# Fitting a nanobody to a helical face of an ATP-cone protein

How does a binder grip a surface where oily side chains, which favor burial, lie beside charged ones, which give up their water reluctantly? That is the problem posed by this helical site on an ATP-cone domain-containing protein from Candidatus Woesebacteria. All structures and effects here come from computation, and none from experiment.

The target sequence: MKVKKRDESFEEWSFDKLIVSISKSGVPIEDAQKIAENIESWVLAKDSKFITSVEIRDKVIEALSKSFPSEASCYSFYKKG

The starting nanobody: QVQLVESGGGLVQAGGSLRLSCAASRRGVTIISMAWFRQAPGKEREFVAKIRWVSGRATYGDSVKGRFTISRDNAEYLVYLQMDSLKPEDTAVYYCAARVISISGGTFTFGFYWGQGTQVTVSS

Predicted structure:
Amino acid sequence: MKVKKRDESFEEWSFDKLIVSISKSGVPIEDAQKIAENIESWVLAKDSKFITSVEIRDKVIEALSKSFPSEASCYSFYKKG
Amino acid sequence: QVQLVESGGGLVQAGGSLRLSCAASRRGVTIISMAWFRQAPGKEREFVAKIRWVSGRATYGDSVKGRFTISRDNAEYLVYLQMDSLKPEDTAVYYCAARVISISGGTFTFGFYWGQGTQVTVSS
Repeated sequence: MKVKKRDESFEEWSFDKLIVSISKSGVPIEDAQKIAENIESWVLAKDSKFITSVEIRDKVIEALSKSFPSEASCYSFYKKG
Repeated sequence: QVQLVESGGGLVQAGGSLRLSCAASRRGVTIISMAWFRQAPGKEREFVAKIRWVSGRATYGDSVKGRFTISRDNAEYLVYLQMDSLKPEDTAVYYCAARVISISGGTFTFGFYWGQGTQVTVSS
């Protein structure tokens, strides 16, 4: 699975990078792992060669909105897509 | 740091079962996943099974799917490999491995650790 960035470049899907980015918004590392796991499952279920960084960002914000609203705002601010 | 100690290896007849255990002790790191690999004489080390520590989601190598089951006990820092329907081809040294993350001074660092291995021998 590849990630298409806003600048049209591609990078490899990284579970580790996702954990770190969620954790940097203030989410405890155990919760960041759960969220990253769920997002990875959603990504791998897609029938596509790639996913956009904007799609990932929006999915993370959605996943954080209920239990981590302040962290969702922080994530949204630093992760423009 | 992480120390991994495997146990439960031994000699078993084909068609039999064996359960391996791995005890993890850790300091200053968080476990992301644990895994079993194996290495038979003259062959490269082969992935057997992995378990994500928090979710418990497991993945398996093609050669063991449906016969082996990985599980863990979060509270005791134990991981298990239940091996059923054993074949002579399963003969190998089985290694426990752990993938970890640590946070120090705002820096995230990943690590990967191996146990010393336990011998499994399946006789025909």

Numbering runs sequentially along each chain, without an antibody scheme. Each variant is compared with the parent sequence, the best design so far.

## 1. Positions 57 and 110

What happens when the binder takes R to K at position 57 and F to Y at position 110? The predicted effect is about neutral, and the parent sequence stays. In CDR2, R57 makes a salt bridge and hydrogen bonds with target E37 and S41, whereas K57 only grazes E37. In CDR3, Y110 rests on target D16 and V20 just as F110 does. The bonds from R57 may be dispensable, unless the mutations offset each other.

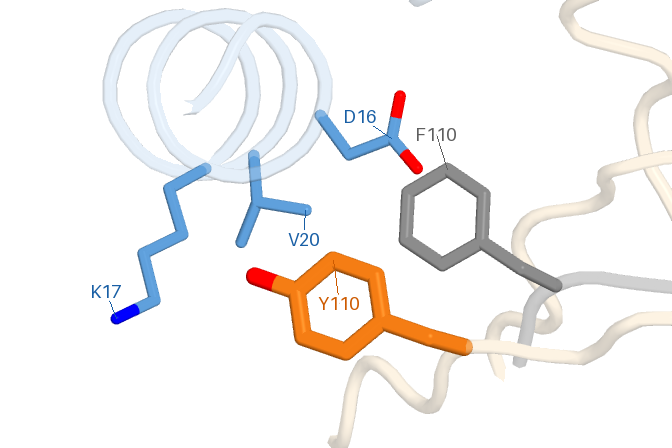
F to Y at position 110 near target D16, K17 and V20, with the old side chain gray, the new one orange and target residues blue. Dashes in these pictures mark polar contacts in a single prediction; the text counts only contacts that most of the models share.

## 2. Positions 52 and 54

How does CDR2 respond to R to W at position 52 and V to E at position 54? The pair is predicted to destabilize the complex greatly, and no reliable pose emerges. Tryptophan cannot reproduce the salt bridges from binder R52 to target E37 and E40. Glutamate replaces a valine lying against target Q33 and K34, bringing negative charge near an acidic patch. Either could be responsible.

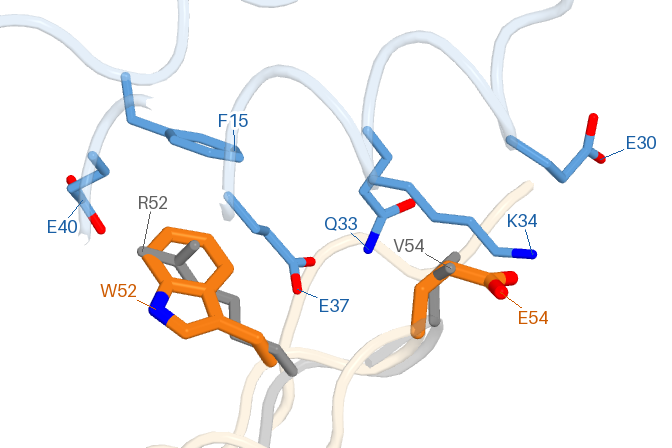
R to W at position 52 and V to E at position 54, with target F15, E30, Q33, K34, E37 and E40.

## 3. Positions 99 and 101

What about R to F at position 99 and I to T at position 101, both in CDR3? These are expected to hurt badly, and the binder's placement becomes uncertain. Phenylalanine cannot form the salt bridge that R99 makes with target D16, and threonine offers target I29 less nonpolar surface than isoleucine does. Their separate costs are unknown.

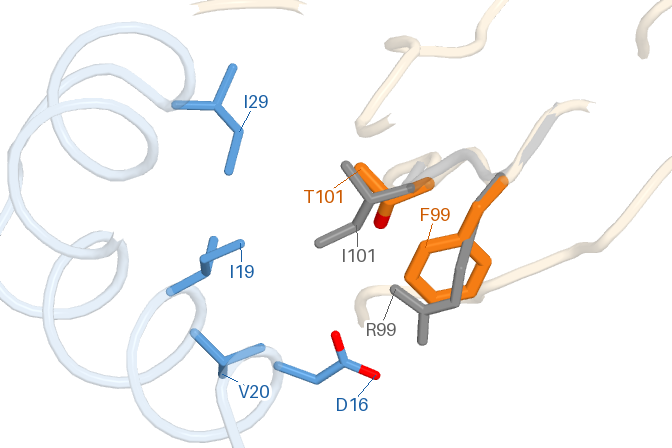
R to F at position 99 and I to T at position 101, laid onto the parent's pose, with target D16, I19, V20 and I29.

## 4. Position 32

What does I to Y at position 32, in CDR1, do? The predicted effect is strongly negative, with no dependable pose. Binder I32 only brushes target F15 and Q33, but light contact need not mean spare room, and the larger, polar-tipped ring may fit poorly.

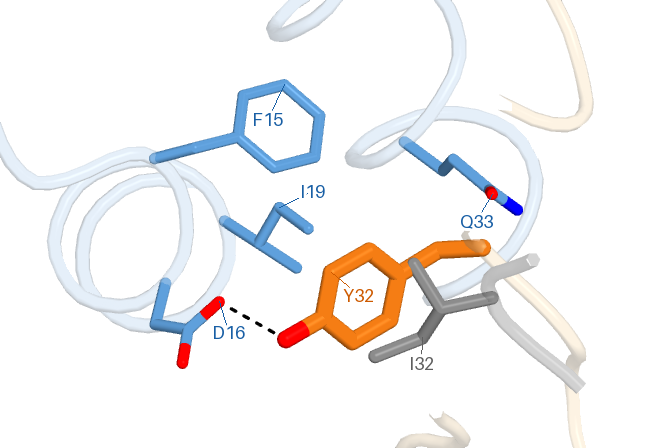
I to Y at position 32, with target F15, D16, I19 and Q33.

## 5. Positions 52 and 99

How does the binder fare with R to V at position 52 and R to K at position 99? The combination is expected to hurt, and the model cannot place it with confidence. Valine lacks the reach and charge to pair with target E37 and E40. Lysine keeps a charge for target D16 but has different hydrogen-bonding geometry. Either loss might matter.

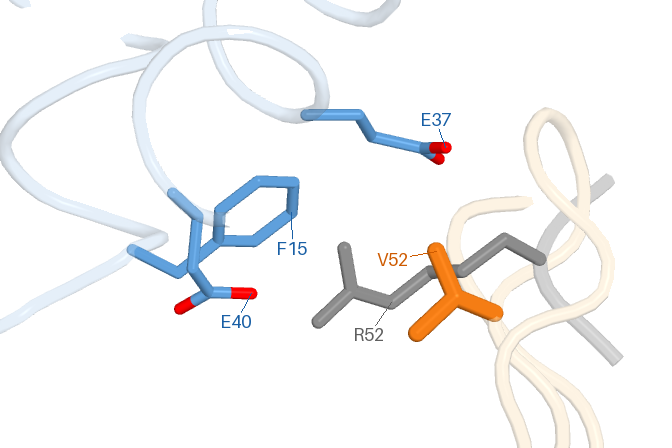
R to V at position 52, with target F15, E37 and E40.

## 6. Position 108

What follows from F to Y at position 108, in CDR3? This mutation is predicted to stabilize the complex, and the variant becomes the parent sequence. The ring still lies on target V20, S23 and K24, and now forms a hydrogen bond with S23. Adding a polar bond while preserving that packing probably explains the gain. Elsewhere, binder V54 meets target E30, while binder I101 leaves target I29.

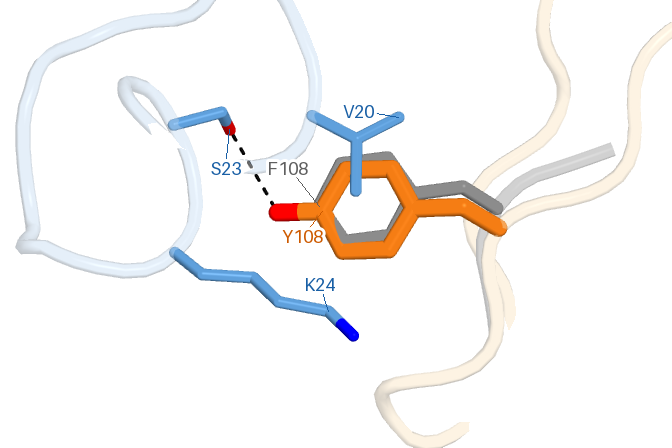
F to Y at position 108, with target V20, S23 and K24.

## 7. Position 32

And I to H at position 32? Its predicted effect is negative. In this parent sequence, binder I32 sits against target F15 and I19. Histidine keeps F15 and gains a hydrogen bond to target D16, but loses I19. Even with added CDR2 contacts to target E37, the new bond apparently cannot repay putting a polar ring in a nonpolar spot.

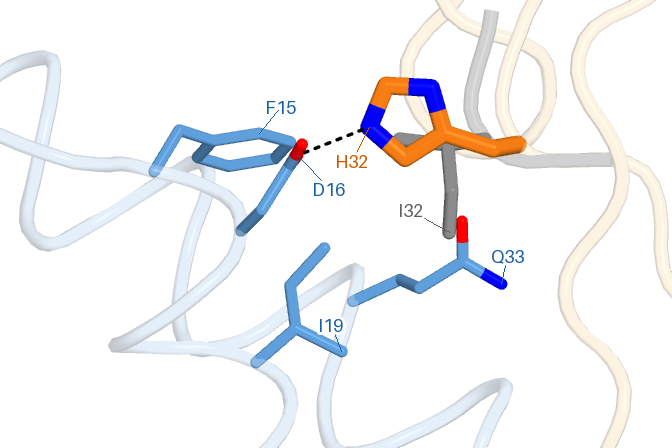
I to H at position 32, with target F15, D16, I19 and Q33.

## 8. Position 52

What does R to Y at position 52 do alone? It is predicted to destabilize the complex. Tyrosine still covers target F15 and E37, but the salt bridge to target E40 becomes a hydrogen bond. With the packing partners unchanged, the missing positive charge is the likely cause.

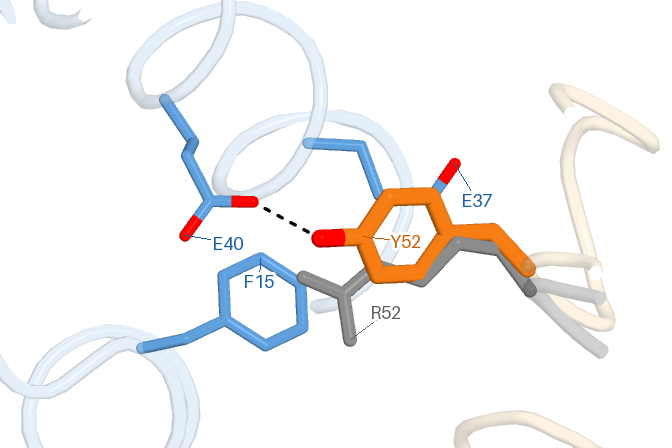
R to Y at position 52, with target F15, E37 and E40.

## 9. Positions 107 and 109

What comes of T to R at position 107 and T to I at position 109? Together they are expected to help, and both enter the parent sequence. Neither CDR3 position touches the target steadily, before or after. Elsewhere, binder I31 and V54 gain backbone hydrogen bonds to target Q33 and E37, respectively, while several contacts vanish, including the salt bridge from binder R57 to E37. The pair flanks binder Y108 and may reshape its loop, though the contacts do not establish this.

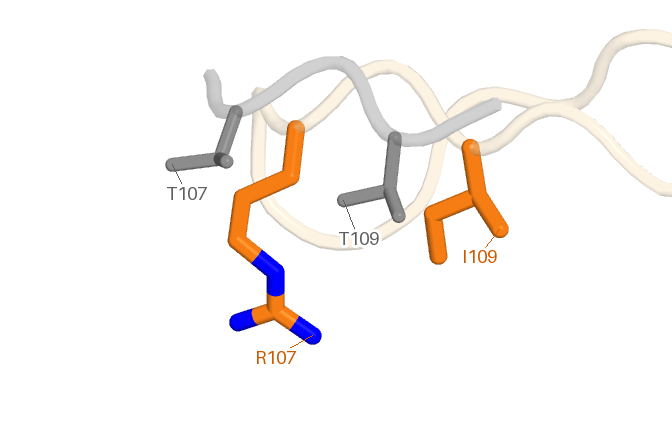
T to R at position 107 and T to I at position 109, with no target residue close enough to draw.

## 10. Position 104

Does S to T at position 104 matter? The predicted effect is negligible, so the parent sequence stands. Neither side chain holds a steady contact from this CDR3 position, so the extra methyl group presumably has nothing on the target to press against.

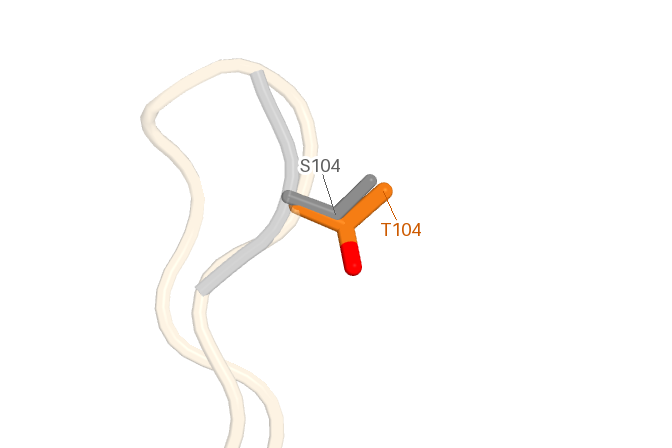
S to T at position 104, with no target residue close enough to draw.

## 11. Positions 101 and 108

What results from I to M at position 101 and Y to E at position 108? The predicted effect is severely negative, and the pose becomes unreliable. Glutamate removes a ring that covers target V20, S23 and K24 and hydrogen-bonds to S23 and the K24 backbone. Methionine puts a more flexible chain beside target I29. The lost ring seems the likelier culprit, but it is not tested alone.

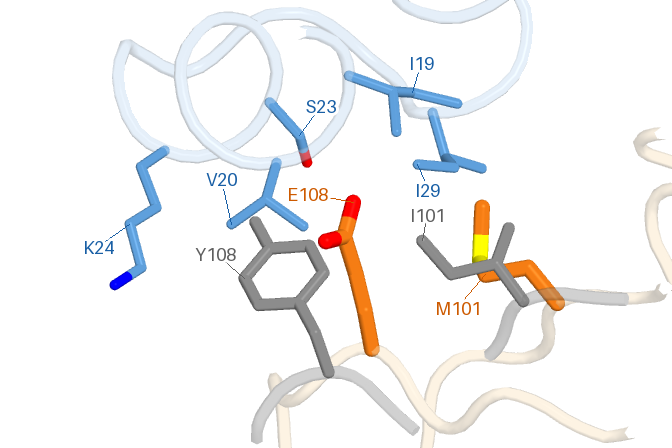
I to M at position 101 and Y to E at position 108, laid onto the parent's pose, with target I19, V20, S23, K24 and I29.

## 12. Positions 99 and 108

How do R to N at position 99 and Y to T at position 108 compare with the parent sequence? They are predicted to destabilize the complex sharply, leaving no trustworthy pose. Asparagine has no charge for target D16. Threonine keeps a hydroxyl but is probably too short to span target V20, S23 and K24. Both could contribute.

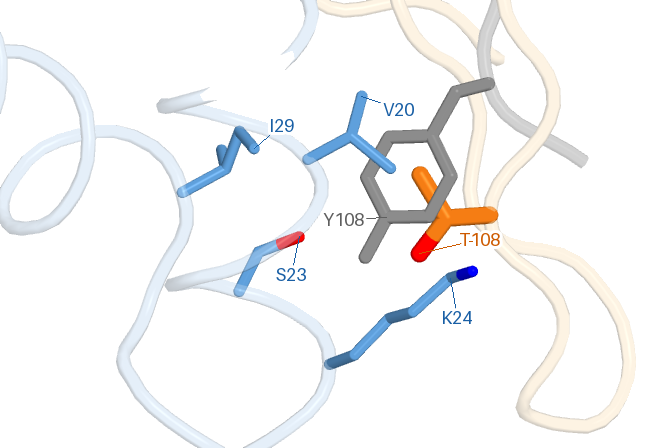
Y to T at position 108, with target V20, S23, K24 and I29.

## 13. Position 110

What is the effect of F to W at position 110? The mutation is expected to hurt. Tryptophan stays on target D16 but trades V20 for I19. Since phenylalanine and tyrosine both keep V20, a single six-membered ring seems to fit this spot better.

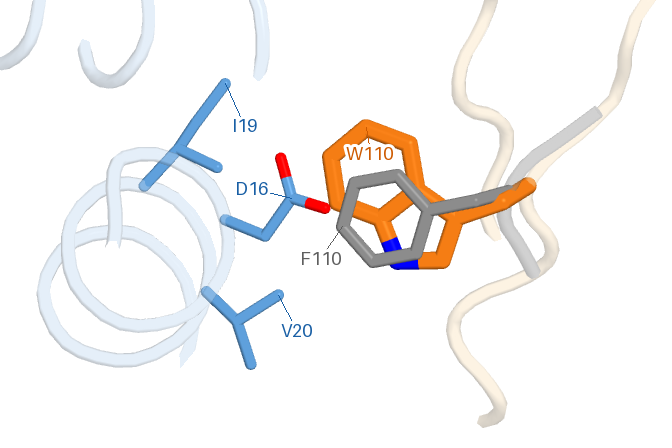
F to W at position 110, with target D16, I19 and V20.

## 14. Position 58

What about A to T at position 58, in CDR2? Predicted stability is essentially unchanged, and the mutation is not kept. Neither residue makes lasting contact with the target, which probably explains the indifference.

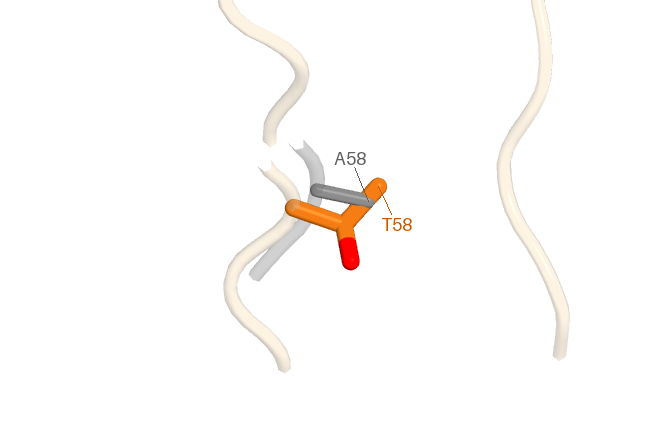
A to T at position 58, with no target residue close enough to draw.

## 15. Positions 31 and 55

Where do I to K at position 31 and S to G at position 55 lead? To a strongly negative predicted effect. Binder K31 preserves the backbone hydrogen bond to target Q33. However, G55 loses both of serine's hydrogen bonds to target E37, and binder V54 also lets go of it. New salt bridges from binder R52 and R57 to E37 evidently do not compensate. Glycine may loosen CDR2, although lysine could share the blame.

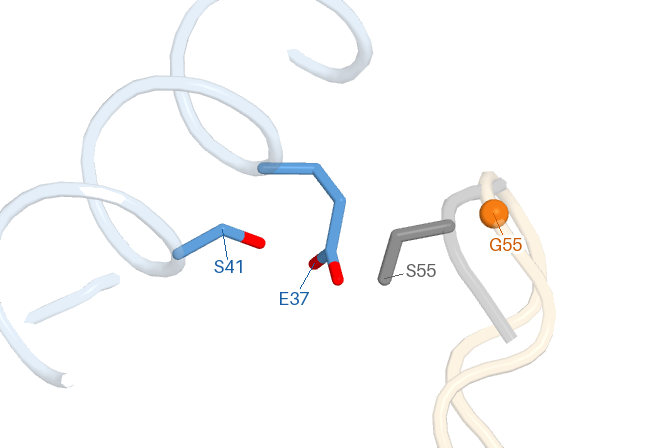
S to G at position 55, with target E37 and S41.

## 16. Positions 111 and 112

What happens with G to K at position 111 and F to M at position 112? The predicted effect is positive, and this variant becomes the parent sequence. Neither CDR3 position steadily meets the target in either form, but binder I101 gains packing against target I19. An indirect adjustment of the loop is plausible, though neither mutation can be credited alone.

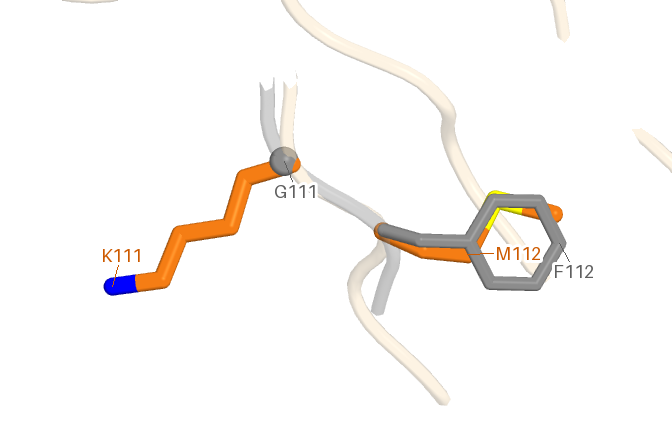
G to K at position 111 and F to M at position 112, with no target residue close enough to draw.

## 17. Position 32

How does I to Q at position 32 turn out? It is expected to hurt a great deal. Glutamine still touches target F15, while binder Y108 gains target I29 and loses its hydrogen bond to the K24 backbone. These small shifts hardly explain so large a drop. Still, tyrosine, histidine and glutamine all fall short here, suggesting a need for a compact nonpolar side chain.

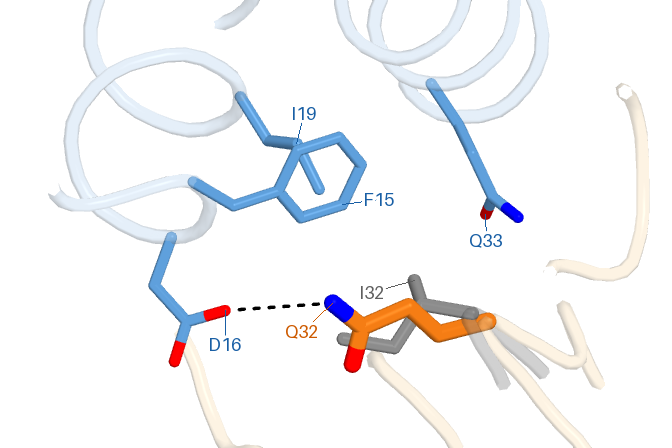
I to Q at position 32, with target F15, D16, I19 and Q33.

## What this target wants

The best design is variant 16, which carries Y108, R107, I109, K111 and M112. Its predicted complex is far more favorable than the starting one, with a confidently modelled interface.

Its sequence: QVQLVESGGGLVQAGGSLRLSCAASRRGVTIISMAWFRQAPGKEREFVAKIRWVSGRATYGDSVKGRFTISRDNAEYLVYLQMDSLKPEDTAVYYCAARVISISGGRYIFKMYWGQGTQVTVSS

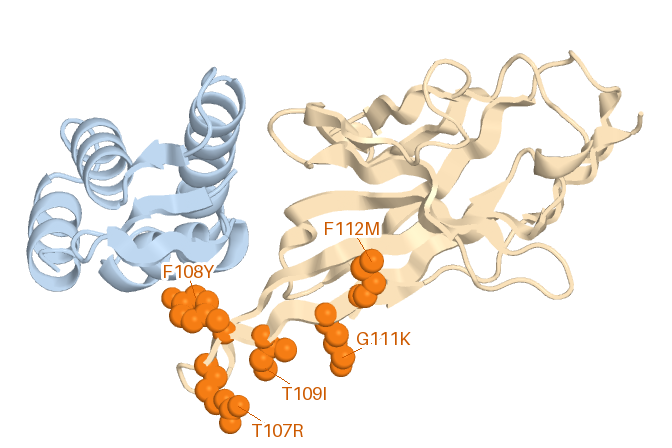
The whole final complex, with the target pale blue, the binder pale orange and side chains that differ from the start as orange spheres.

The predictions favor nonpolar cover for the target's oily patch: binder I32 on F15, I101 on I19 and I29, and F110 on D16, I19 and V20. At binder position 108, they favor tyrosine, which both packs and hydrogen-bonds around target S23 and K24.

The target's acids are met by arginines, with binder R52 at E40, R99 at D16 and R26 at E30, though only R52 is tested alone. Binder V54 and S55 hold target E37 through hydrogen bonds, while the backbone of I31 holds target Q33. CDR3 residues without steady target contacts are also worth varying.

The predictions argue against polar or bulky side chains at binder position 32, an uncharged residue at 52 and tryptophan at 110. On the weaker evidence of paired mutations, they also discourage removing the arginine at 99, the ring at 108 or the serine at 55.